User: How can a binder grip a site that mixes greasy side chains with charged helices and polar loops? My target is DNA damage-inducible protein I from Pseudomonadota.

Target sequence: MRVEITVAKTQTLPPGALDALAEELTRRLNEHFPDDEAHVSVRYASANNLTVMGKGKEAREQVSHILQETWESADDWFPQ

Starting nanobody: DVQLVESGGGLVQAGGSLRLSCAASGFTFSNTLMYWGRQAPGKGREWVSGIKKDGTIMAYASSVKGRFTISRDNAKNTLYLQMNNLKPEDTALYYCARLARLDFDDPDGPLFHWGQGTQVTVSS

Predicted complex (target, then binder):
């Protein structure tokens, strides 16, 4: 599965935070979907967005939920 | 409601020190990743440092490493920034922040709650 995330350019994030989010979300998605290897991209853009490619709306909602849980546990994965 | 109130800024000569405080309310501070950012005149807001709920310090911006120390007191719901050996380049409005709730259905939704800021001015 391919997941593309954008964060609005107006946000201030610690150095390496986007890469760390991509790594952690990839890990969690691979655990939840062991038969469908996850490829996660996180970058800055003009707006926040989540796109899940090659999957239906059900998969997008599941990914969105996992992303929210990942974000709320940022204490575990934000770069040191 | 989440409130973050910074204090401790002021005018100081180069080489001097200041300690900033951020009083937090409206959320469980002891469970929350916290950080400092700053905005120099005519510049965008920049990340300075962060601190995890257990007190583990995140990396400092290279321009302040060795001079600034982040800390927290979870019993007092307060975040601190000790700034030593201040330089004119440190002149900025200093903000504390916490993560906001993430909502990618809101393309302009904030990722962080920021305080109002406290001004630090370092004279040469």
């Amino acid at each position: 599965m391919r997941v593309e995330i954008t964060v609005a350019k107006t946000q201030t994030l610690p150095p390496g935070a986007l890469d760390a989010l991509a790594e952690e979300l990839t890990r969690r998605l691979n655990e939840h979907f062991p038969d469908d290897e996850a490829h996660v991209s996180v970058r800055y853009a003009s707006a926040n967005n989540l796109t899940v490619m090659g999957k239906g709306k059900e998969a997008r909602e599941q990914v969105s939920h996992i992303l929210q849980e990942t974000w709320e546990s940022a204490d575990d994965w934000f770069p040191q | 409601d989440v409130q973050l109130v910074e204090s401790g800024g002021g005018l100081v000569q180069a080489g001097g020190s200041l300690r900033l405080s951020c009083a937090a309310s409206g959320f469980t501070f002891s469970n929350t990743l916290m950080y400092w950012g700053r905005q120099a005149p005519g510049k965008g807001r920049e990340w300075v440092s962060g601190i995890k709920k257990d007190g583990t310090i995140m990396a400092y911006a290279s321009s302040v490493k060795g001079r600034f120390t982040i800390s927290r007191d979870n019993a007092k719901n307060t975040l601190y920034l000790q700034m030593n050996n201040l330089k004119p380049e440190d002149t900025a409005l200093y903000y504390c922040a916490r993560l906001a709730r993430l909502d990618f259905d809101d393309p302009d939704g904030p990722l962080f709650h920021w305080g109002q800021g406290t001004q630090v001015t370092v004279s040469s």

Model: It has to cover nonpolar surface while finding partners for polar groups. All structures and binding outcomes here are computed, not measured. Numbering is sequential along each chain, rather than by an antibody scheme.

Initially, the binder's CDR3 loop sets Leu99, Leu102 and Leu111 against target Trp71, while its Asp105 pairs with target Arg60. CDR1 and CDR2 meet target Asp75 and Phe78.

User: Is the p.Met58Ile, p.Phe104Lys, p.Phe112Leu mutant worse at binding than the starting design?

Model: Yes, it is predicted to be worse. In CDR3, Phe104 rests against target Ile5, Asn48, Asn49, Leu50 and Leu67, whereas lysine only grazes target Ser64, and the neighbouring salt bridge disappears. Charge probably suits that patch poorly, though CDR2's Ile58 also loses packing. Binder Leu112 keeps target Leu13. The start remains the incumbent, the best design so far.

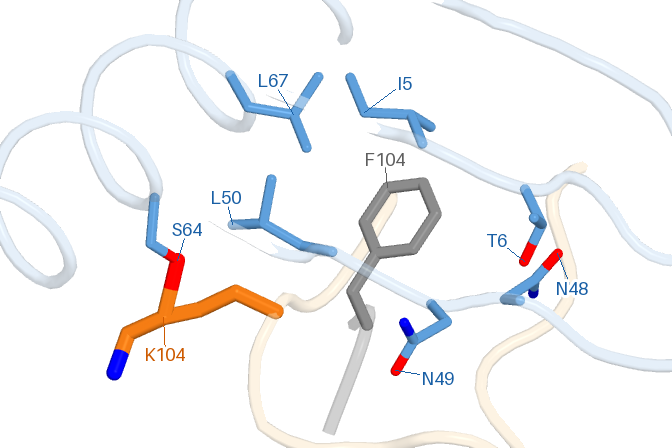
The p.Phe104Lys change, old side chain gray and new orange, with target Ile5, Leu50, Ser64 and Leu67 in blue. In every panel, a dashed line is a polar contact in that particular model; the discussion ignores those that don't recur across predictions.

User: Do p.Lys53Gln, p.Leu102Asp and p.Pro107Val reduce binding?

Model: Yes, predicted binding falls sharply. No reliable pose emerges, so the new contacts are unknown. Binder Leu102 covers target Leu67 and Trp71, where burying a carboxylate would plausibly be costly.

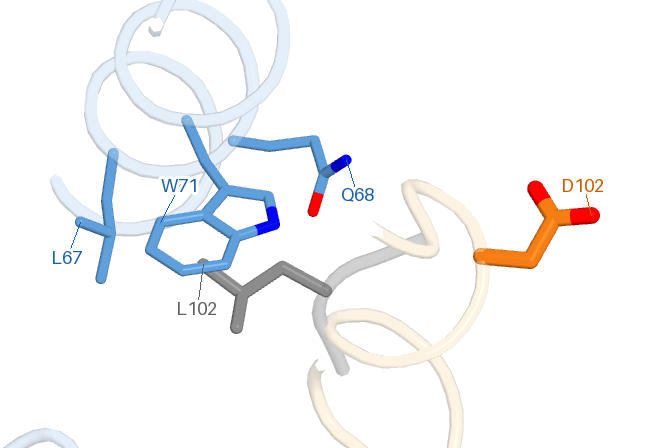
The p.Leu102Asp change, overlaid on the earlier pose, with target Leu67, Gln68 and Trp71.

User: Do p.Leu33Tyr, p.Gly109Thr and p.Phe112Leu hurt binding?

Model: Yes, they are expected to hurt it. CDR1's Tyr33 keeps target Ala74 and Phe78 and adds Asp75, while both changed CDR3 residues retain their partners. Binder Met58 leaves target Pro14, but the contacts offer no clear explanation.

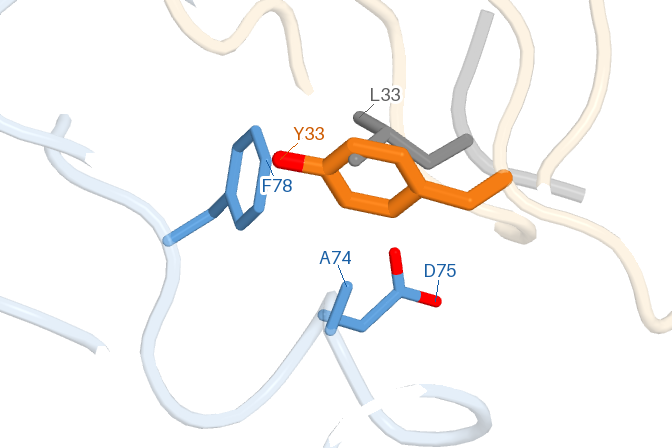
The p.Leu33Tyr change with target Ala74, Asp75 and Phe78.

User: True or false: p.Leu99Pro with p.Phe112Ile would cost some binding.

Model: False; predicted binding improves. In CDR3, Pro99 keeps target Trp71 and adds Ala74, while Ile112 still meets target Leu13. Binder Leu111 gains a backbone hydrogen bond to target Trp71. Proline may stiffen the loop favourably, although neither change is isolated. This mutant becomes the incumbent.

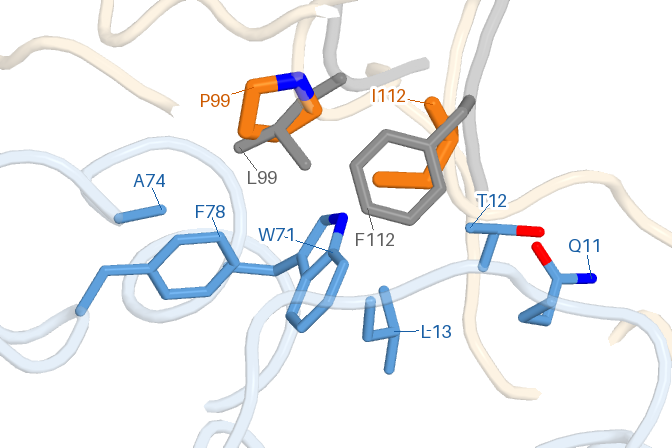
The p.Leu99Pro and p.Phe112Ile changes with target Leu13, Trp71 and Ala74.

User: Is the p.Arg101Lys, p.Phe104Met, p.Leu111Phe mutant worse at binding than the incumbent?

Model: No, it is predicted to be better. In CDR3, Phe111 keeps leucine's contacts with target Val7, Gln11, Asn48 and Trp71 and adds Leu13, suggesting that the ring fills this hollow more fully. Binder Met104 retains target Leu67 and trades Ile5 and Trp71 for Asn48, Asn49 and Leu50. Binder position 101 loses its salt bridge to target Glu72. All three changes carry forward.

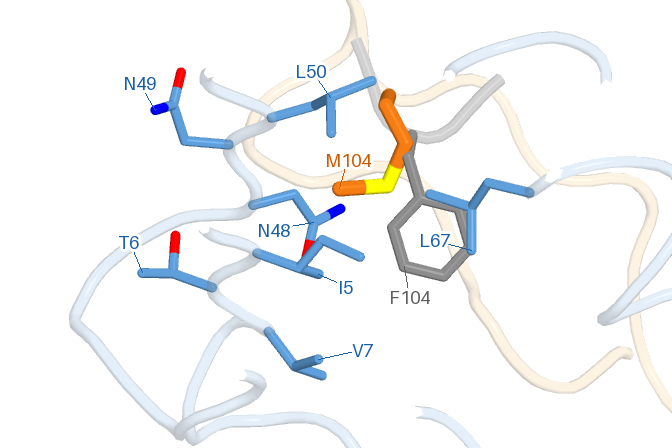
The p.Phe104Met change with target Ile5, Asn48, Asn49, Leu50 and Leu67.

User: Do p.Thr32Asn and p.Phe111Val reduce binding?

Model: Yes, they reduce modelled binding. Binder Val111 loses target Val7, Leu13 and Asn48, probably because it is too short. CDR1's position 32 merely brushes target Asp75 either way.

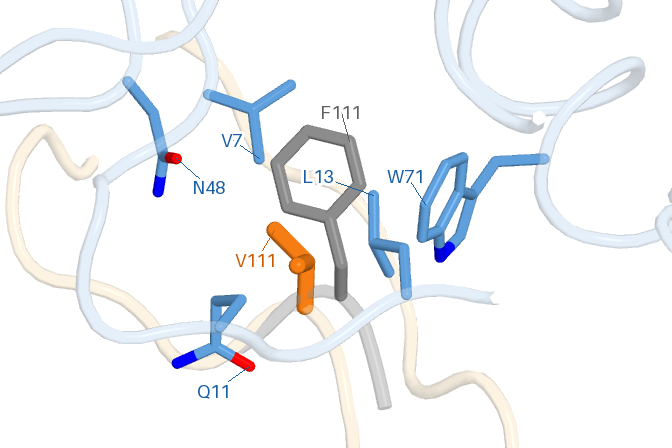
The p.Phe111Val change with target Val7, Leu13 and Trp71.

User: Do p.Leu33Trp, p.Lys53Gly and p.Phe111Arg hurt binding?

Model: Yes, the predicted damage is large. Without a dependable pose, the cause is uncertain. Arginine brings charge to the ring's largely nonpolar seat, and tryptophan may crowd target Asp75 and Phe78.

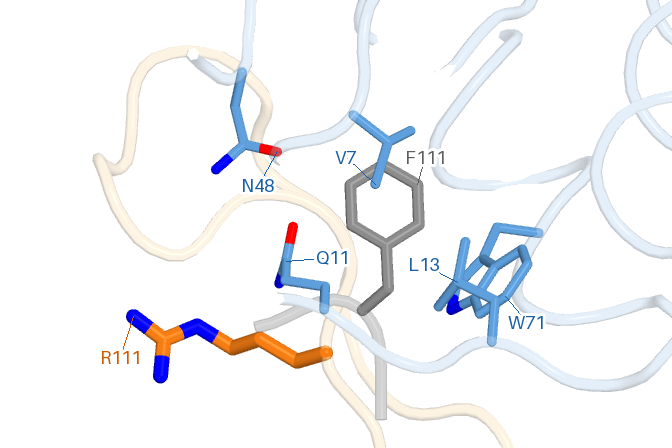
The p.Phe111Arg change with target Val7, Leu13 and Trp71.

User: True or false: p.Lys52Arg with p.Phe111Lys would cost some binding.

Model: True, a large loss is predicted. Binder Lys111 keeps a backbone hydrogen bond to target Trp71 but none of the ring's packing. CDR2's Arg52 bonds to the target backbone but stops packing against Asp75 and Phe78. Hydrogen bonds apparently cannot replace that close fit.

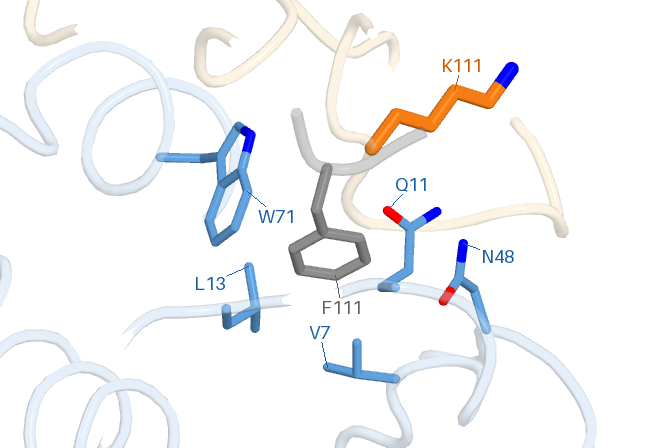
The p.Phe111Lys change with target Val7, Gln11 and Trp71.

User: Is the p.Lys53Tyr, p.Gly109Ser, p.Phe111Leu mutant worse at binding than the incumbent?

Model: Yes, it is predicted to be far worse. Binder Leu111 loses target Asn48, and Ser109 loses glycine's backbone bond to target Gln11, while Tyr53 preserves contact with target Asp75. Glycine may permit a useful loop shape, but these modest differences hardly explain so large a drop.

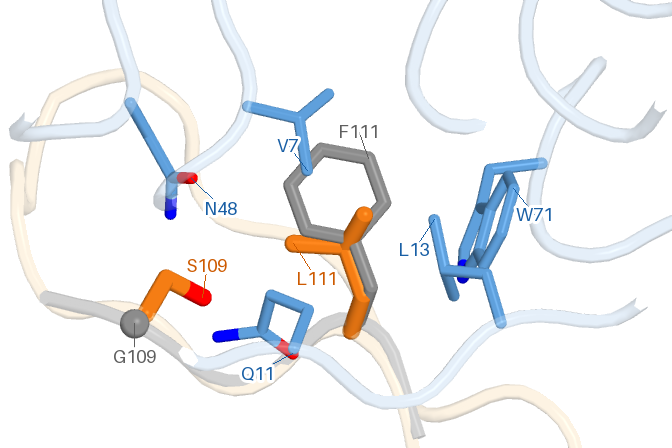
The p.Phe111Leu and p.Gly109Ser changes with target Gln11, Asn48 and Trp71.

User: Do p.Asp106His and p.Phe111Met reduce binding?

Model: Yes, computed binding declines. Binder Met111 misses target Leu13 and Asn48, and CDR3's His106 loses a backbone bond to that same asparagine. A flexible chain seems an incomplete substitute for a flat ring.

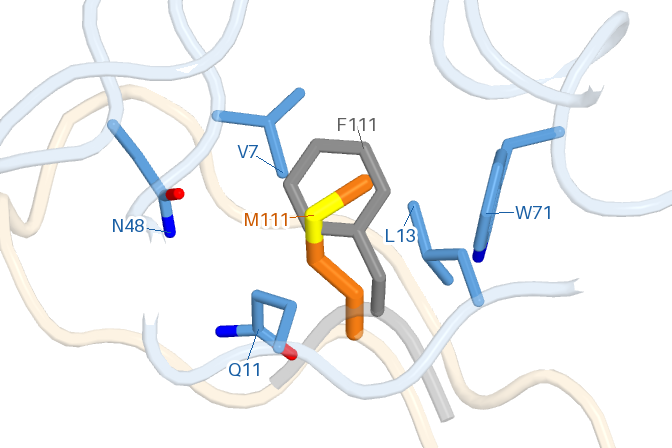
The p.Phe111Met change with target Leu13, Asn48 and Trp71.

User: Do p.Tyr35Phe, p.Thr56Tyr and p.Phe111Asn hurt binding?

Model: Yes, they are expected to hurt it badly. Binder Asn111 hydrogen-bonds to target Asn48 but abandons Val7 and Leu13, probably a poor exchange. CDR2's Tyr56 loses target Gln80, while CDR1's Phe35 keeps target Pro14.

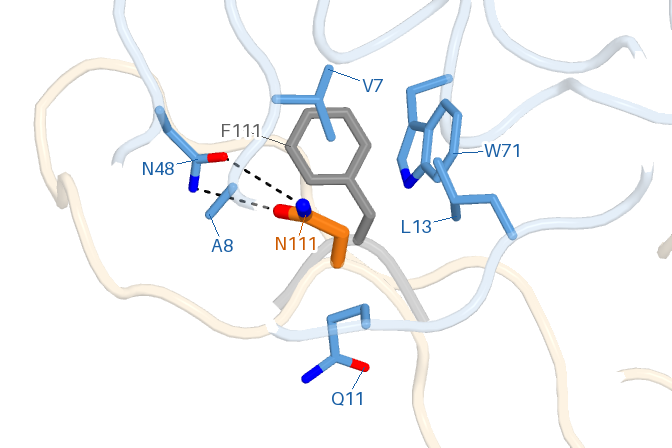
The p.Phe111Asn change with target Val7, Leu13 and Asn48.

User: True or false: p.Lys53His, p.Ile57Thr and p.Met58Leu would cost some binding.

Model: False; the mutant gains predicted binding. In CDR2, His53 keeps lysine's contacts with target Asp75 and adds a hydrogen bond to it. Binder Leu58 keeps target Phe78 and adds Gln80, which binder Thr57 only skims. The extra bond and packing may both contribute. This is the new incumbent.

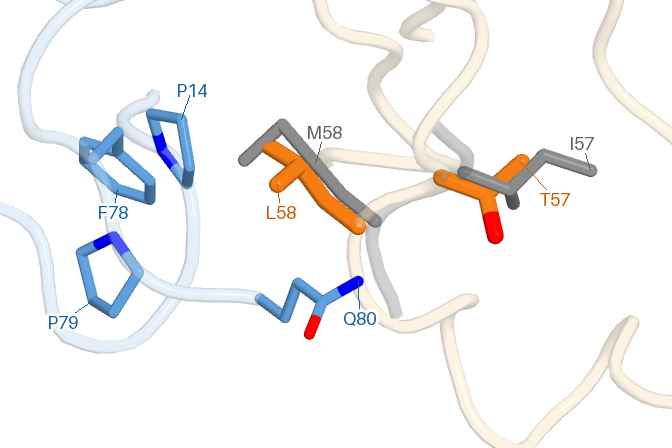
The p.Met58Leu and p.Ile57Thr changes with target Phe78 and Gln80.

User: Is the p.Leu58Ile, p.Lys101Pro, p.Phe111Leu mutant worse at binding than the incumbent?

Model: Yes, its predicted binding is much worse. Binder Leu111 again loses target Asn48, Pro101 largely withdraws from target Glu72, and Ile58 swaps target Gln80 for Pro79. Binder Leu33 and Lys52 also release target Phe78, suggesting a disturbance beyond the changed positions.

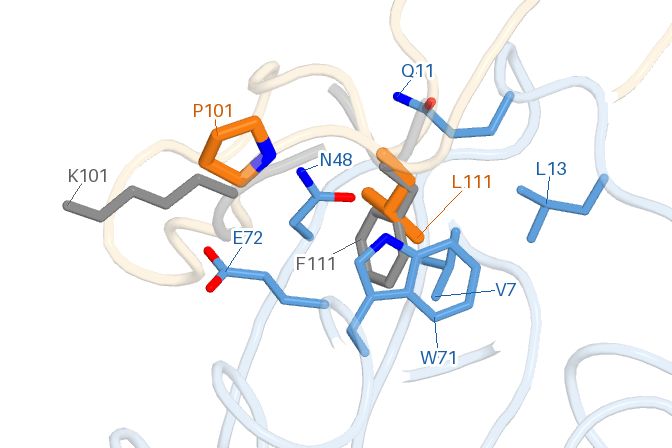
The p.Phe111Leu and p.Lys101Pro changes with target Asn48, Trp71 and Glu72.

User: Do p.Leu33Pro, p.Lys52Arg and p.Thr57Val reduce binding?

Model: Yes, they greatly reduce modelled binding. Binder Pro33 and Arg52 pack only against target Asp75, and Val57 finds no lasting partner. Binder positions 33, 52 and 58 all lose target Phe78, so uncovering that ring is a likely cause.

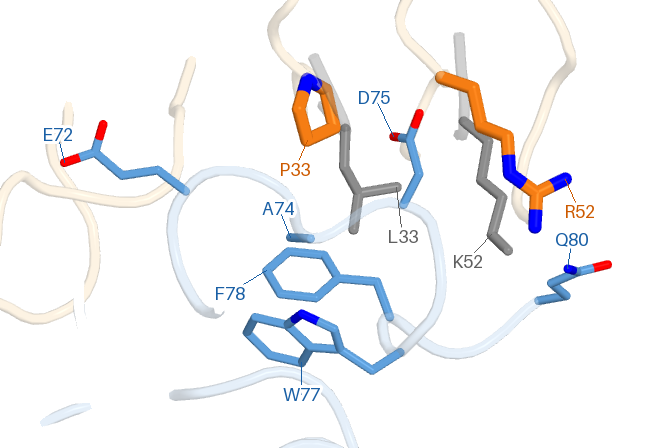
The p.Leu33Pro and p.Lys52Arg changes with target Ala74, Asp75 and Phe78.

User: Do p.Asn31Ser, p.Pro99Leu and p.Phe111Arg hurt binding?

Model: Yes, predicted binding suffers severely. Binder Arg111 holds no stable contact, again suggesting that charge is unwelcome there. Binder Leu99 keeps target Trp71 and adds Phe78, while CDR1's Ser31 loses only a glancing touch on target Asp75.

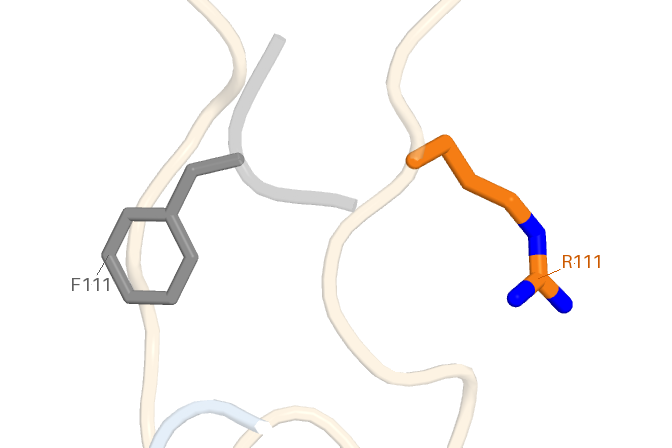
The p.Phe111Arg change, old binder overlaid on the new pose, with no target residue near enough to draw.

User: True or false: p.Thr56Glu, p.Met104His and p.Pro107Val would cost some binding.

Model: True, the expected loss is large. Binder His104 leaves the patch around target Leu50 and Leu67 for Ser64, His65 and Gln68, perhaps because it is more polar. Binder Val107 meets target Asn49 and Leu50 but loses proline's backbone bond to Asn48. The salt bridge to target Arg60 also goes, and binder Glu56's new hydrogen bond to target Gln80 apparently cannot compensate.

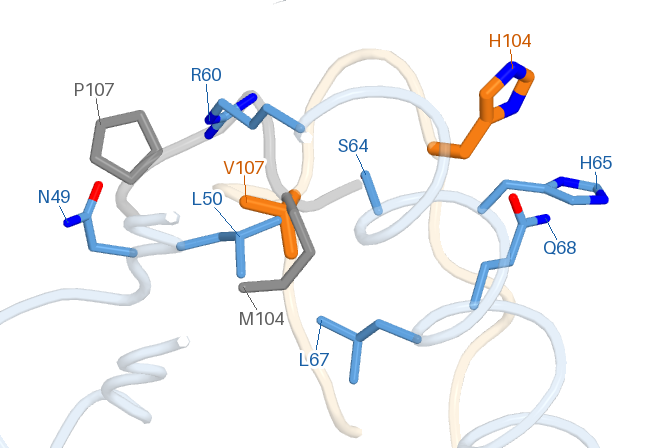
The p.Met104His and p.Pro107Val changes, old binder overlaid on the new pose, with target Leu50, Ser64, His65 and Gln68.

User: Which design is best overall, and what does this target want?

Model: The best combines p.Lys53His, p.Ile57Thr, p.Met58Leu, p.Leu99Pro, p.Arg101Lys, p.Phe104Met, p.Leu111Phe and p.Phe112Ile. It is predicted to bind far better than the start, with a confidently modelled interface.

Final sequence: DVQLVESGGGLVQAGGSLRLSCAASGFTFSNTLMYWGRQAPGKGREWVSGIKHDGTTLAYASSVKGRFTISRDNAKNTLYLQMNNLKPEDTALYYCARPAKLDMDDPDGPFIHWGQGTQVTVSS

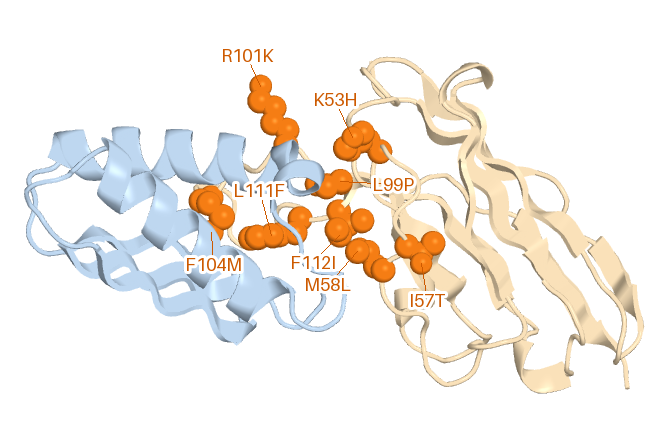
The final complex, target pale blue and binder pale orange, with side chains that differ from the start as orange spheres.

The predictions favor a nonpolar CDR3 core: Phe111 among target Val7, Leu13 and Trp71, Pro99 and Leu102 on that same tryptophan, and Met104 against target Leu50 and Leu67. Binder Leu33, Lys52 and Leu58 cover a second patch at target Phe78. Around these, the favored polar contacts join binder His53 to target Asp75, binder Asp105 to target Arg60, and the backbone of binder Asp106, Pro107 and Gly109 to target Asn48.

They disfavor charged or polar side chains at binder positions 102, 104 and 111, smaller nonpolar ones at 111, and replacements for binder Leu33, Lys52, Pro107 or Gly109. Every mutant combines changes, so each preference is an inference, best supported for the aromatic ring at 111.